Q: The target is a PIN domain-containing protein from Pseudomonadota: MSAASTLVLLDTNAYLRLAKRVRPMLGVGFGQKNYVLTILKDVEEEVHRSGALKFKFPWFDGEDLAAERVAKQVRLSADEKGQLEAAQSVLRGWVLTNPTVYTTAGRSPPSSTDCRVLAFGQIRDAIVVTDDLGMHKLAQDFGIAVWHGHELLKKMLTAKLITNEQVKSIFEALELNGDLTETWRQAKHIAFLKLFGRG

The starting binder is a nanobody, numbered sequentially along its chain: EVQLVESGGGLVKPGGSLRLSCAASGFTSSPALMAWFRQAPGKEREFVSAIPRNGNTAYADSVKGRFTISRDNAKNSLYLQMNSLRAEDTAVYYCAARESKYRGLLFKYWGQGTLVTVSS

Predicted starting complex, target first:
């Protein structure tokens, strides 16, 4: 990983949204700031632990994708692992002491795994991609850079890493799955006006 | 040069109390966040409590209600009042601090630690 690159860490949902449609994806530099997409090993564990995710995304364990993840996922030194765990523990303790601040619309506050993702953003000065609003609030409070999935998608499209057809396919999948949140719906007709027009 | 020096560790019986201190020097302004961590033999380092320059404190579930974190911004000192101590609280306790800016490591600076032993 070049010292000039800016790491962009995908949470599990952000990875799953892109990985079927964008190949290769991890470790590919794009944009003027040389963004490089990556994941933590935790993505493997989360998908494999969930029968529902394995059923919904049977392509996840395809040889090419699995090899890409092994080759391109983040590697941490022993010292960095210690720093990550410390940061993760602080963020989780903060959430548990202040749960009403990080609870939105009946959704649980950020989990220990969510805090680990944000902690990585702090440790490596990386941008975290998530649509979880509690994670956004926690990131704001600790000065951790965070994007919504549609913000990443727009940057990838602008850099020509993905096509208009891939963007349309991703939005269609979100609509079919009931995952097109209000922020995504607004982005569809503002940031992606050229593709979708006004709503 | 930034330095964090813990003190106040020692031997105490279960149910007892102990007060840890951390003196911070070399900062150009008060640290944005200060925290206590602990590490028992053979275990990974564990978050205990954190306190920002301003705002709400945070505690690990295992110490909530028994430990109280405080800080003196004028002296750049951090404190941990530990009550109702249990054998499980036996560990080396570390002070940690974050610089004023949010970029970089959450806790850049660490002390050398002070040993707390809870034993009959």
């Amino acid at each position: 990983m070049s010292a000039a690159s800016t790491l962009v860490l995908l949470d599990t949902n952000a990875y799953l949204r892109l990985a079927k449609r964008v190949r290769p994806m991890l470790g590919v530099g794009f944009g003027q700031k040389n963004y490089v997409l990556t994941i933590l090993k935790d993505v493997e564990e989360e998908v494999h632990r969930s029968g529902a995710l394995k059923f919904k995304f049977p392509w996840f364990d395809g040889e090419d994708l699995a090899a890409e993840r092994v080759a391109k996922q983040v590697r941490l030194s022993a010292d960095e692992k210690g720093q990550l765990e410390a940061a993760q523990s602080v963020l989780r303790g903060w959430v548990l002491t202040n749960p009403t601040v990080y609870t939105t619309a009946g959704r649980s506050p950020p989990s220990s795994t969510d805090c680990r993702v944000l902690a990585f953003g702090q440790i490596r000065d990386a941008i975290v991609v998530t649509d979880d609003l509690g994670m956004h609030k926690l990131a704001q409070d600790f000065g951790i850079a965070v994007w919504h999935g549609h913000e990443l998608l727009k940057k990838m499209l602008t850099a020509k890493l993905i096509t208009n057809e891939q963007v349309k396919s991703i939005f269609e999948a979100l609509e079919l799955n009931g995952d097109l949140t209000e922020t995504w719906r607004q982005a569809k007709h503002i940031a992606f006006l050229k593709l979708f027009g006004r709503g | 040069e930034v330095q964090l020096v813990e003190s106040g560790g020692g031997l105490v019986k279960p149910g007892g109390s102990l007060r840890l201190s951390c003196a911070a020097s070399g900062f150009t302004s008060s640290p944005a966040l200060m925290a206590w961590f602990r590490q028992a033999p053979g275990k990974e380092r564990e978050f205990v409590s954190a306190i920002p320059r301003n705002g709400n404190t945070a505690y690990a579930d295992s110490v909530k209600g028994r430990f109280t974190i405080s800080r003196d911004n004028a002296k750049n000192s951090l404190y941990l009042q530990m009550n109702s101590l249990r054998a499980e609280d036996t560990a080396v306790y570390y002070c940690a601090a974050r610089e004023s800016k949010y970029r970089g490591l959450l806790f850049k600076y660490w002390g050398q630690g002070t040993l707390v032993t809870v034993s009959s």

All structures and binding effects here are model predictions, so experiments might show something different.

What does Tyr59Asn, in the binder's CDR2 loop, do?

A: The starting design has no reliable pose, so Tyr59 has no assignable partner. Predicted affinity is essentially unchanged, and the mutation is not kept. Asn59 hydrogen-bonds through its backbone to target Thr97, a type of contact that needs no particular side chain.

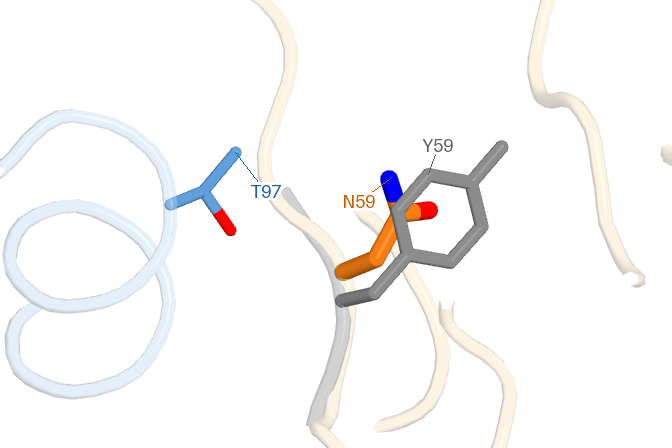
Tyr59Asn beside target Thr97, with the old side chain gray, the new one orange and the target blue. Only one of the repeated predictions is pictured each time, with dashes for its possible hydrogen bonds; the discussion ignores those that don't recur across predictions.

Q: What about Leu106His, in CDR3?

A: The leucine's contacts are uncertain, and the mutant underperforms the starting design in silico. It has no dependable pose either, so a cost from making a hydrophobic position more polar is only a guess.

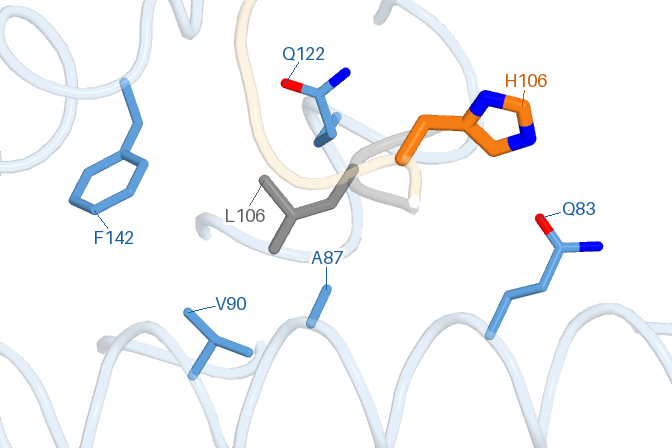
Leu106His with target Gln83, Ala87, Val90, Gln122 and Phe142.

Q: Ala58Arg puts a long, charged side chain in CDR2. How does it fare?

A: Ala58 has no established contacts, and the mutation is expected to hurt. The binder's placement remains unclear, though arginine may need more room than this position offers.

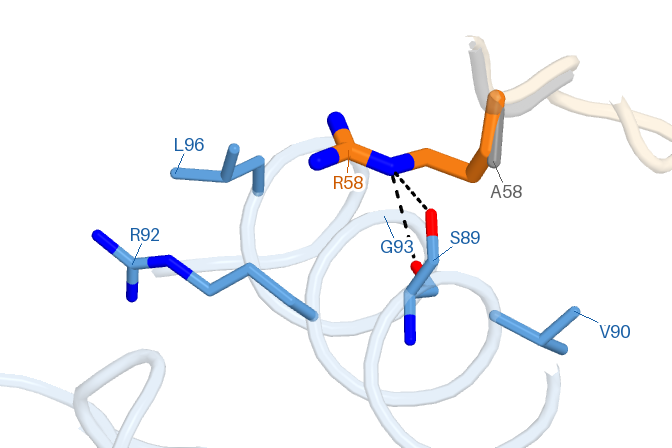
Ala58Arg near target Ser89, Val90, Arg92, Gly93 and Leu96, with the old binder laid onto the new pose.

Q: And Phe107Asn, in CDR3?

A: What the ring touches is unresolved. Predicted affinity decreases, and no trustworthy pose emerges. A small amide offers much less nonpolar surface than phenylalanine, which could matter.

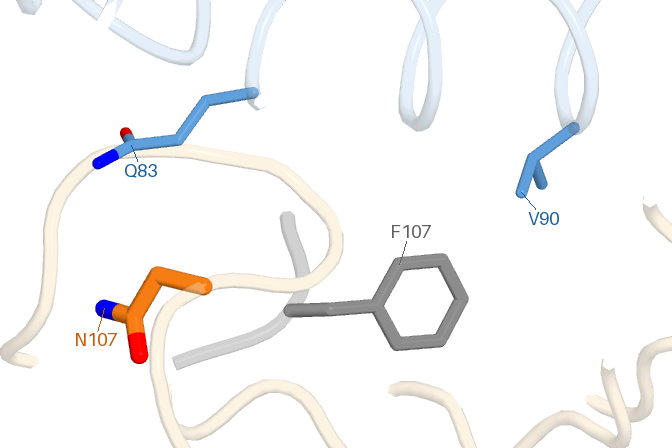
Phe107Asn with target Gln83 and Val90.

Q: What happens with Leu33Val, in CDR1?

A: Leu33 cannot be placed against the target in the starting design. The predicted effect is negative, with the pose still unsettled. Valine is also hydrophobic, so its shorter reach or different branching may be responsible.

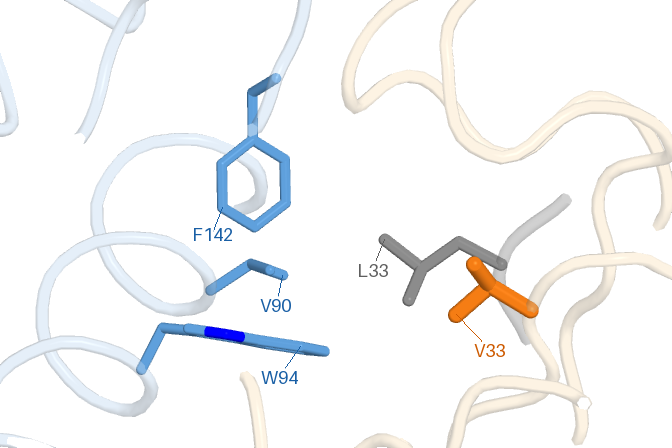
Leu33Val with target Val90, Trp94 and Phe142.

Q: How does Ala50Val, in CDR2, compare?

A: The alanine's partners are unknown, and this mutant underperforms the start in silico. The added methyl groups might cause crowding, but there is no reliable pose to confirm that.

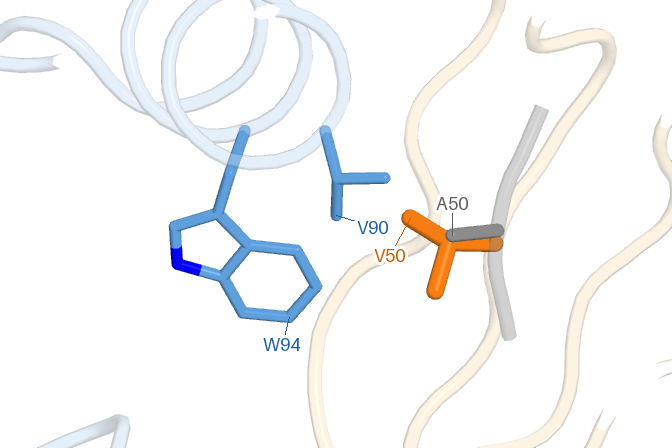
Ala50Val with target Val90 and Trp94.

Q: What if binder position 58 becomes aromatic, with Ala58Phe?

A: Again the alanine has no defined contacts, and predicted affinity decreases. The pose stays uncertain. Since both a charged and a nonpolar large residue do worse here, size is a plausible common cause.

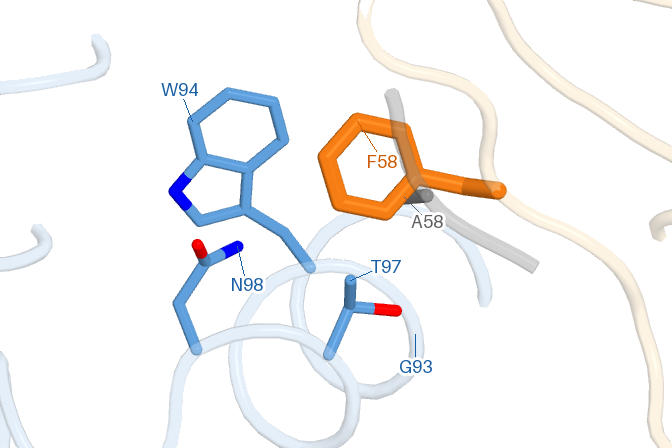
Ala58Phe with target Gly93, Trp94, Thr97 and Asn98.

Q: Phe107Tyr adds a hydroxyl to the CDR3 ring. What follows?

A: Phe107's surroundings are still undefined, and the addition is expected to hurt. No credible contacts explain it, but tyrosine and asparagine both add polarity, suggesting a preference for a nonpolar residue.

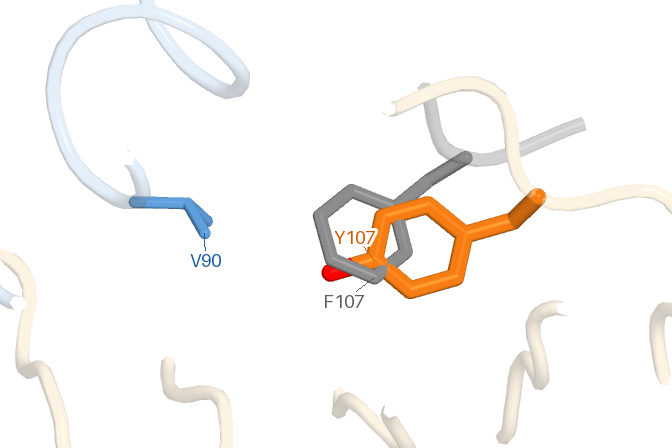
Phe107Tyr with target Val90.

Q: What does Leu106Ser do in the same loop?

A: With the leucine's partners still unassigned, the predicted effect is negative. The mutant also lacks a clear pose. As with histidine, the loss of an aliphatic side chain may be the cost.

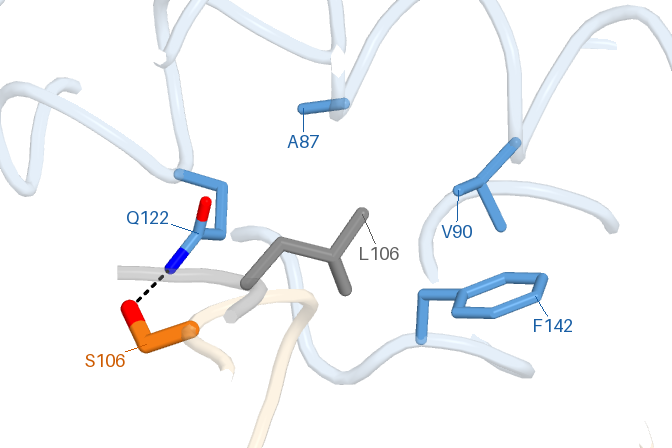
Leu106Ser with target Ala87, Val90, Gln122 and Phe142.

Q: And Leu106Met together with Phe107Met?

A: Neither original CDR3 residue has dependable contacts. The pair underperforms in silico, so the start remains the best design so far. The pose is unresolved. Methionine is nonpolar but flexible, hinting that shape matters too, although the two mutations cannot be separated.

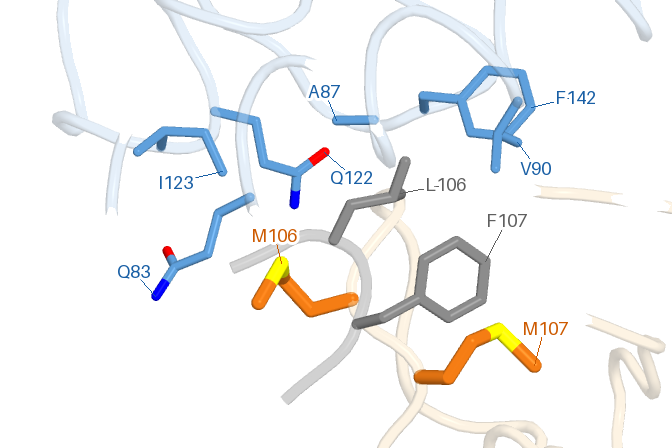
Leu106Met and Phe107Met with target Gln83, Ala87, Val90, Gln122, Ile123 and Phe142.

Q: What about Asn56Arg, in CDR2?

A: Asn56 has no identifiable partner. Predicted affinity increases, and this mutant becomes the best design so far. There is now a credible pose, in which Arg56 lies against target Asn98 and Val101. Arginine's length probably lets it reach this patch, where its hydrocarbon stem and polar tip suit a mixed surface.

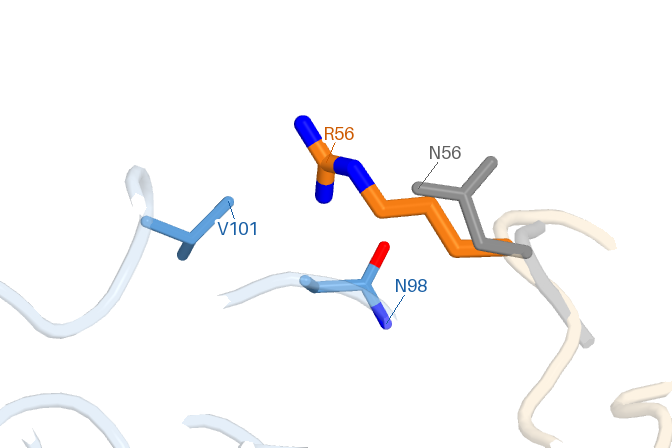
Asn56Arg with target Asn98 and Val101.

Q: With Arg56 carried forward, what do Tyr59Thr in CDR2 and Leu106Tyr in CDR3 do together?

A: Beforehand, the backbone of Tyr59 hydrogen-bonds to target Thr97, and Leu106 grazes target Gln122 and Ile123. Predicted affinity decreases sharply, and the pair is dropped. The binder no longer has a reliable pose. Leu106Tyr is a reasonable suspect, since other replacements of that leucine also fare worse while position 59 tolerates asparagine. However, the branched threonine could disturb the backbone bond, and neither mutation is tested alone.

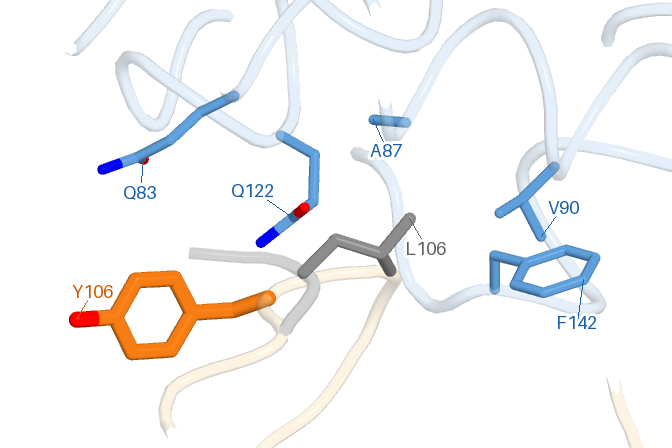
Leu106Tyr with target Gln83, Ala87, Val90, Gln122 and Phe142.

Q: Ala58Gly in CDR2 and Leu105Ala in CDR3 both trim side chains. What is the result?

A: Ala58 rests against target Trp94, while Leu105 only brushes target Gln83. The predicted effect is strongly positive, and both mutations join the best design so far. Gly58 lightly touches target Gly93, Trp94 and Thr97, and Ala105 sits more fully against Gln83 than the larger leucine does. Removing bulk may let the loops settle closer to the target helix. That fits the poorer results with large residues at 58, but neither mutation can take the credit alone.

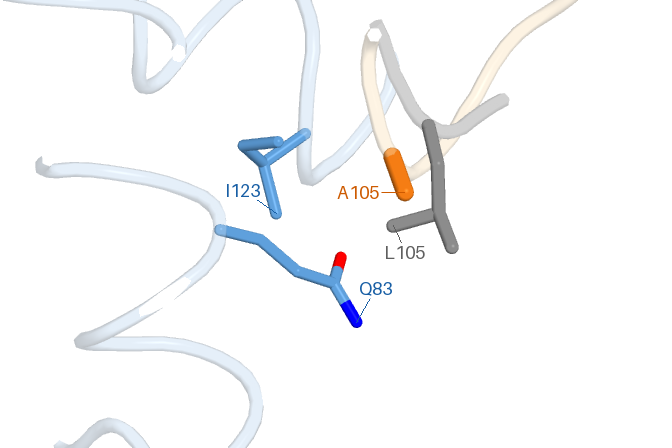
Leu105Ala with target Gln83 and Ile123.

Q: On that design, what does Ala32Ser in CDR1 do?

A: Ala32 makes no lasting contact with the target. The mutation is expected to help, and it is kept. Ser32 makes no lasting contact either, but binder Arg98 gains a hydrogen bond to the backbone of target Phe142. The effect is presumably indirect, perhaps a shift in how CDR1 supports CDR3, though the contacts do not show how.

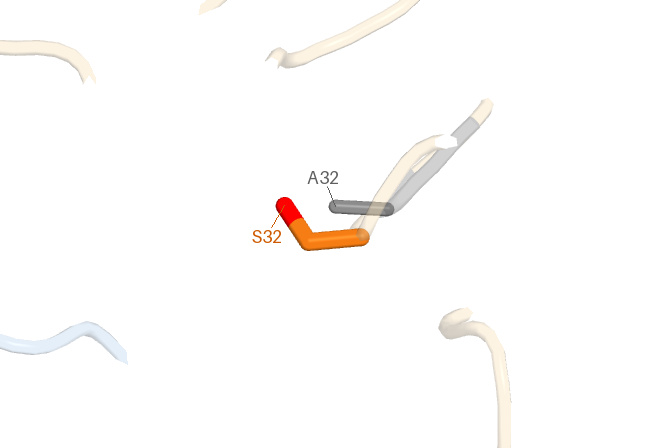
Ala32Ser, with no target residue close enough to be drawn.

Q: What happens when the CDR2 arginine is replaced, as in Arg56Trp?

A: Arg56 lies along target Asn98 and Val101. The mutant underperforms the best design so far by a wide margin in silico, so arginine stays. The binder adopts a different pose, with Trp56 against target Val90, Gly93 and Trp94. The broad, rigid ring may fit the arginine's site poorly and favor this more hydrophobic patch, at the expense of the rest of the interface.

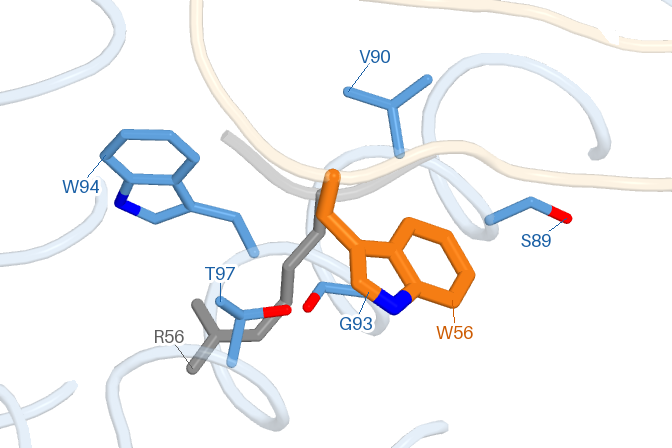
Arg56Trp near target Ser89, Val90, Gly93, Trp94 and Thr97, with the old binder laid onto the new pose.

Q: How about Leu33Ile in CDR1 combined with Arg56Leu?

A: Leu33 leans on target Trp94, and Arg56 on target Asn98 and Val101. The predicted effect is negative, and neither mutation is kept. Ile33 meets target Phe142 instead, Leu56 retains the arginine's partners, and binder framework residue Phe37 loses its contact with target Ala86. Branching near the backbone may be unwelcome at 33, as valine also suggests, or position 56 may need a polar tip. This pair cannot distinguish the two.

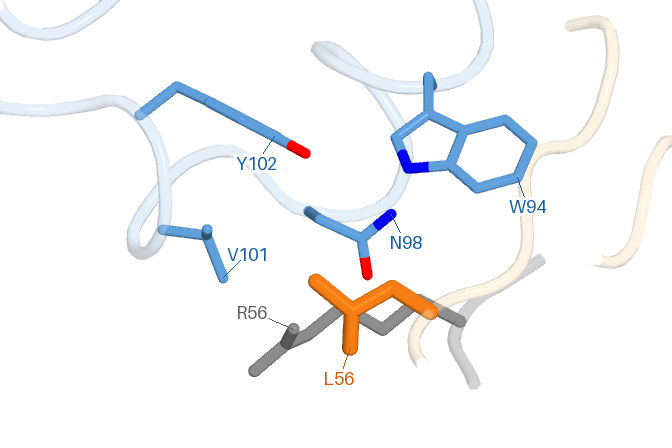
Arg56Leu with target Trp94, Asn98, Val101 and Tyr102.

Q: And Pro52Asn, in CDR2?

A: Pro52 sits against target Trp94. Predicted affinity increases, making this the best design so far. Asn52 keeps that contact, and the differences appear elsewhere. Binder Leu33 now also reaches target Phe142, while Arg56 leaves target Val101, settles against Trp94 and hydrogen-bonds to target Asn98. Releasing proline's backbone constraint plausibly lets the loop arrange its neighbors better.

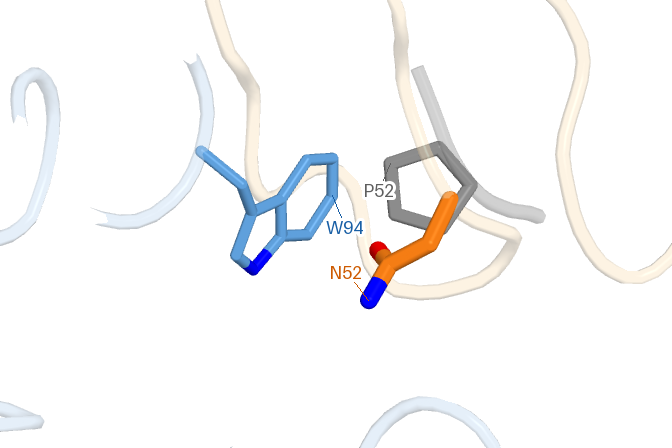
Pro52Asn with target Trp94.

Q: Which design is best overall?

A: The one carrying Ala32Ser, Pro52Asn, Asn56Arg, Ala58Gly and Leu105Ala. It far outperforms the start in silico, and its interface is predicted with confidence.

Its sequence is: EVQLVESGGGLVKPGGSLRLSCAASGFTSSPSLMAWFRQAPGKEREFVSAINRNGRTGYADSVKGRFTISRDNAKNSLYLQMNSLRAEDTAVYYCAARESKYRGALFKYWGQGTLVTVSS

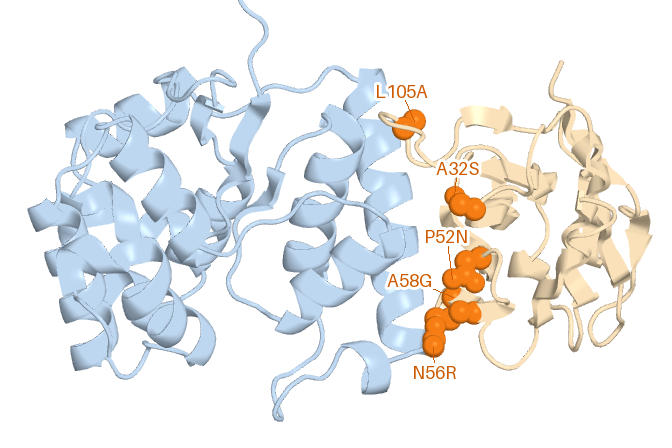
The whole final complex, with the target pale blue, the binder pale orange and the side chains that differ from the start as orange spheres.

Q: What does this target want from a binder?

A: The predictions favor close, largely nonpolar packing over the target helix bearing Val90 and Trp94. Binder Leu33, Ala50, Asn52 and Arg56 gather around Trp94. Val90 is covered by binder Leu106 and Phe107 together with framework Phe37 and Phe47. Leucine at 33 and 106 and phenylalanine at 107 are preferred over the alternatives tried, although some of those appear only in pairs.

Polar contacts border that core. On one side, binder Arg56 and the Thr57 backbone hydrogen-bond to target Asn98, the binder's Tyr59 backbone to target Thr97, and binder Lys64 to the backbone of target Leu96. On the other, binder Arg98 and the backbones of binder Tyr102 and Gly104 engage target Gln122. Arg98 also bonds to the backbone of target Phe142, and binder Arg103 forms a salt bridge with target Asp125. Most of these positions are never mutated, so their importance is inferred from the modelled structure.

The predictions also favor a long, flexible arginine at binder position 56, asparagine over proline at 52, serine at 32, alanine at 50, and small residues at 58 and 105 in combination. They argue against bulk at 50 or 58, tryptophan at 56, branching near the backbone at 33, and added polarity at 106 or 107.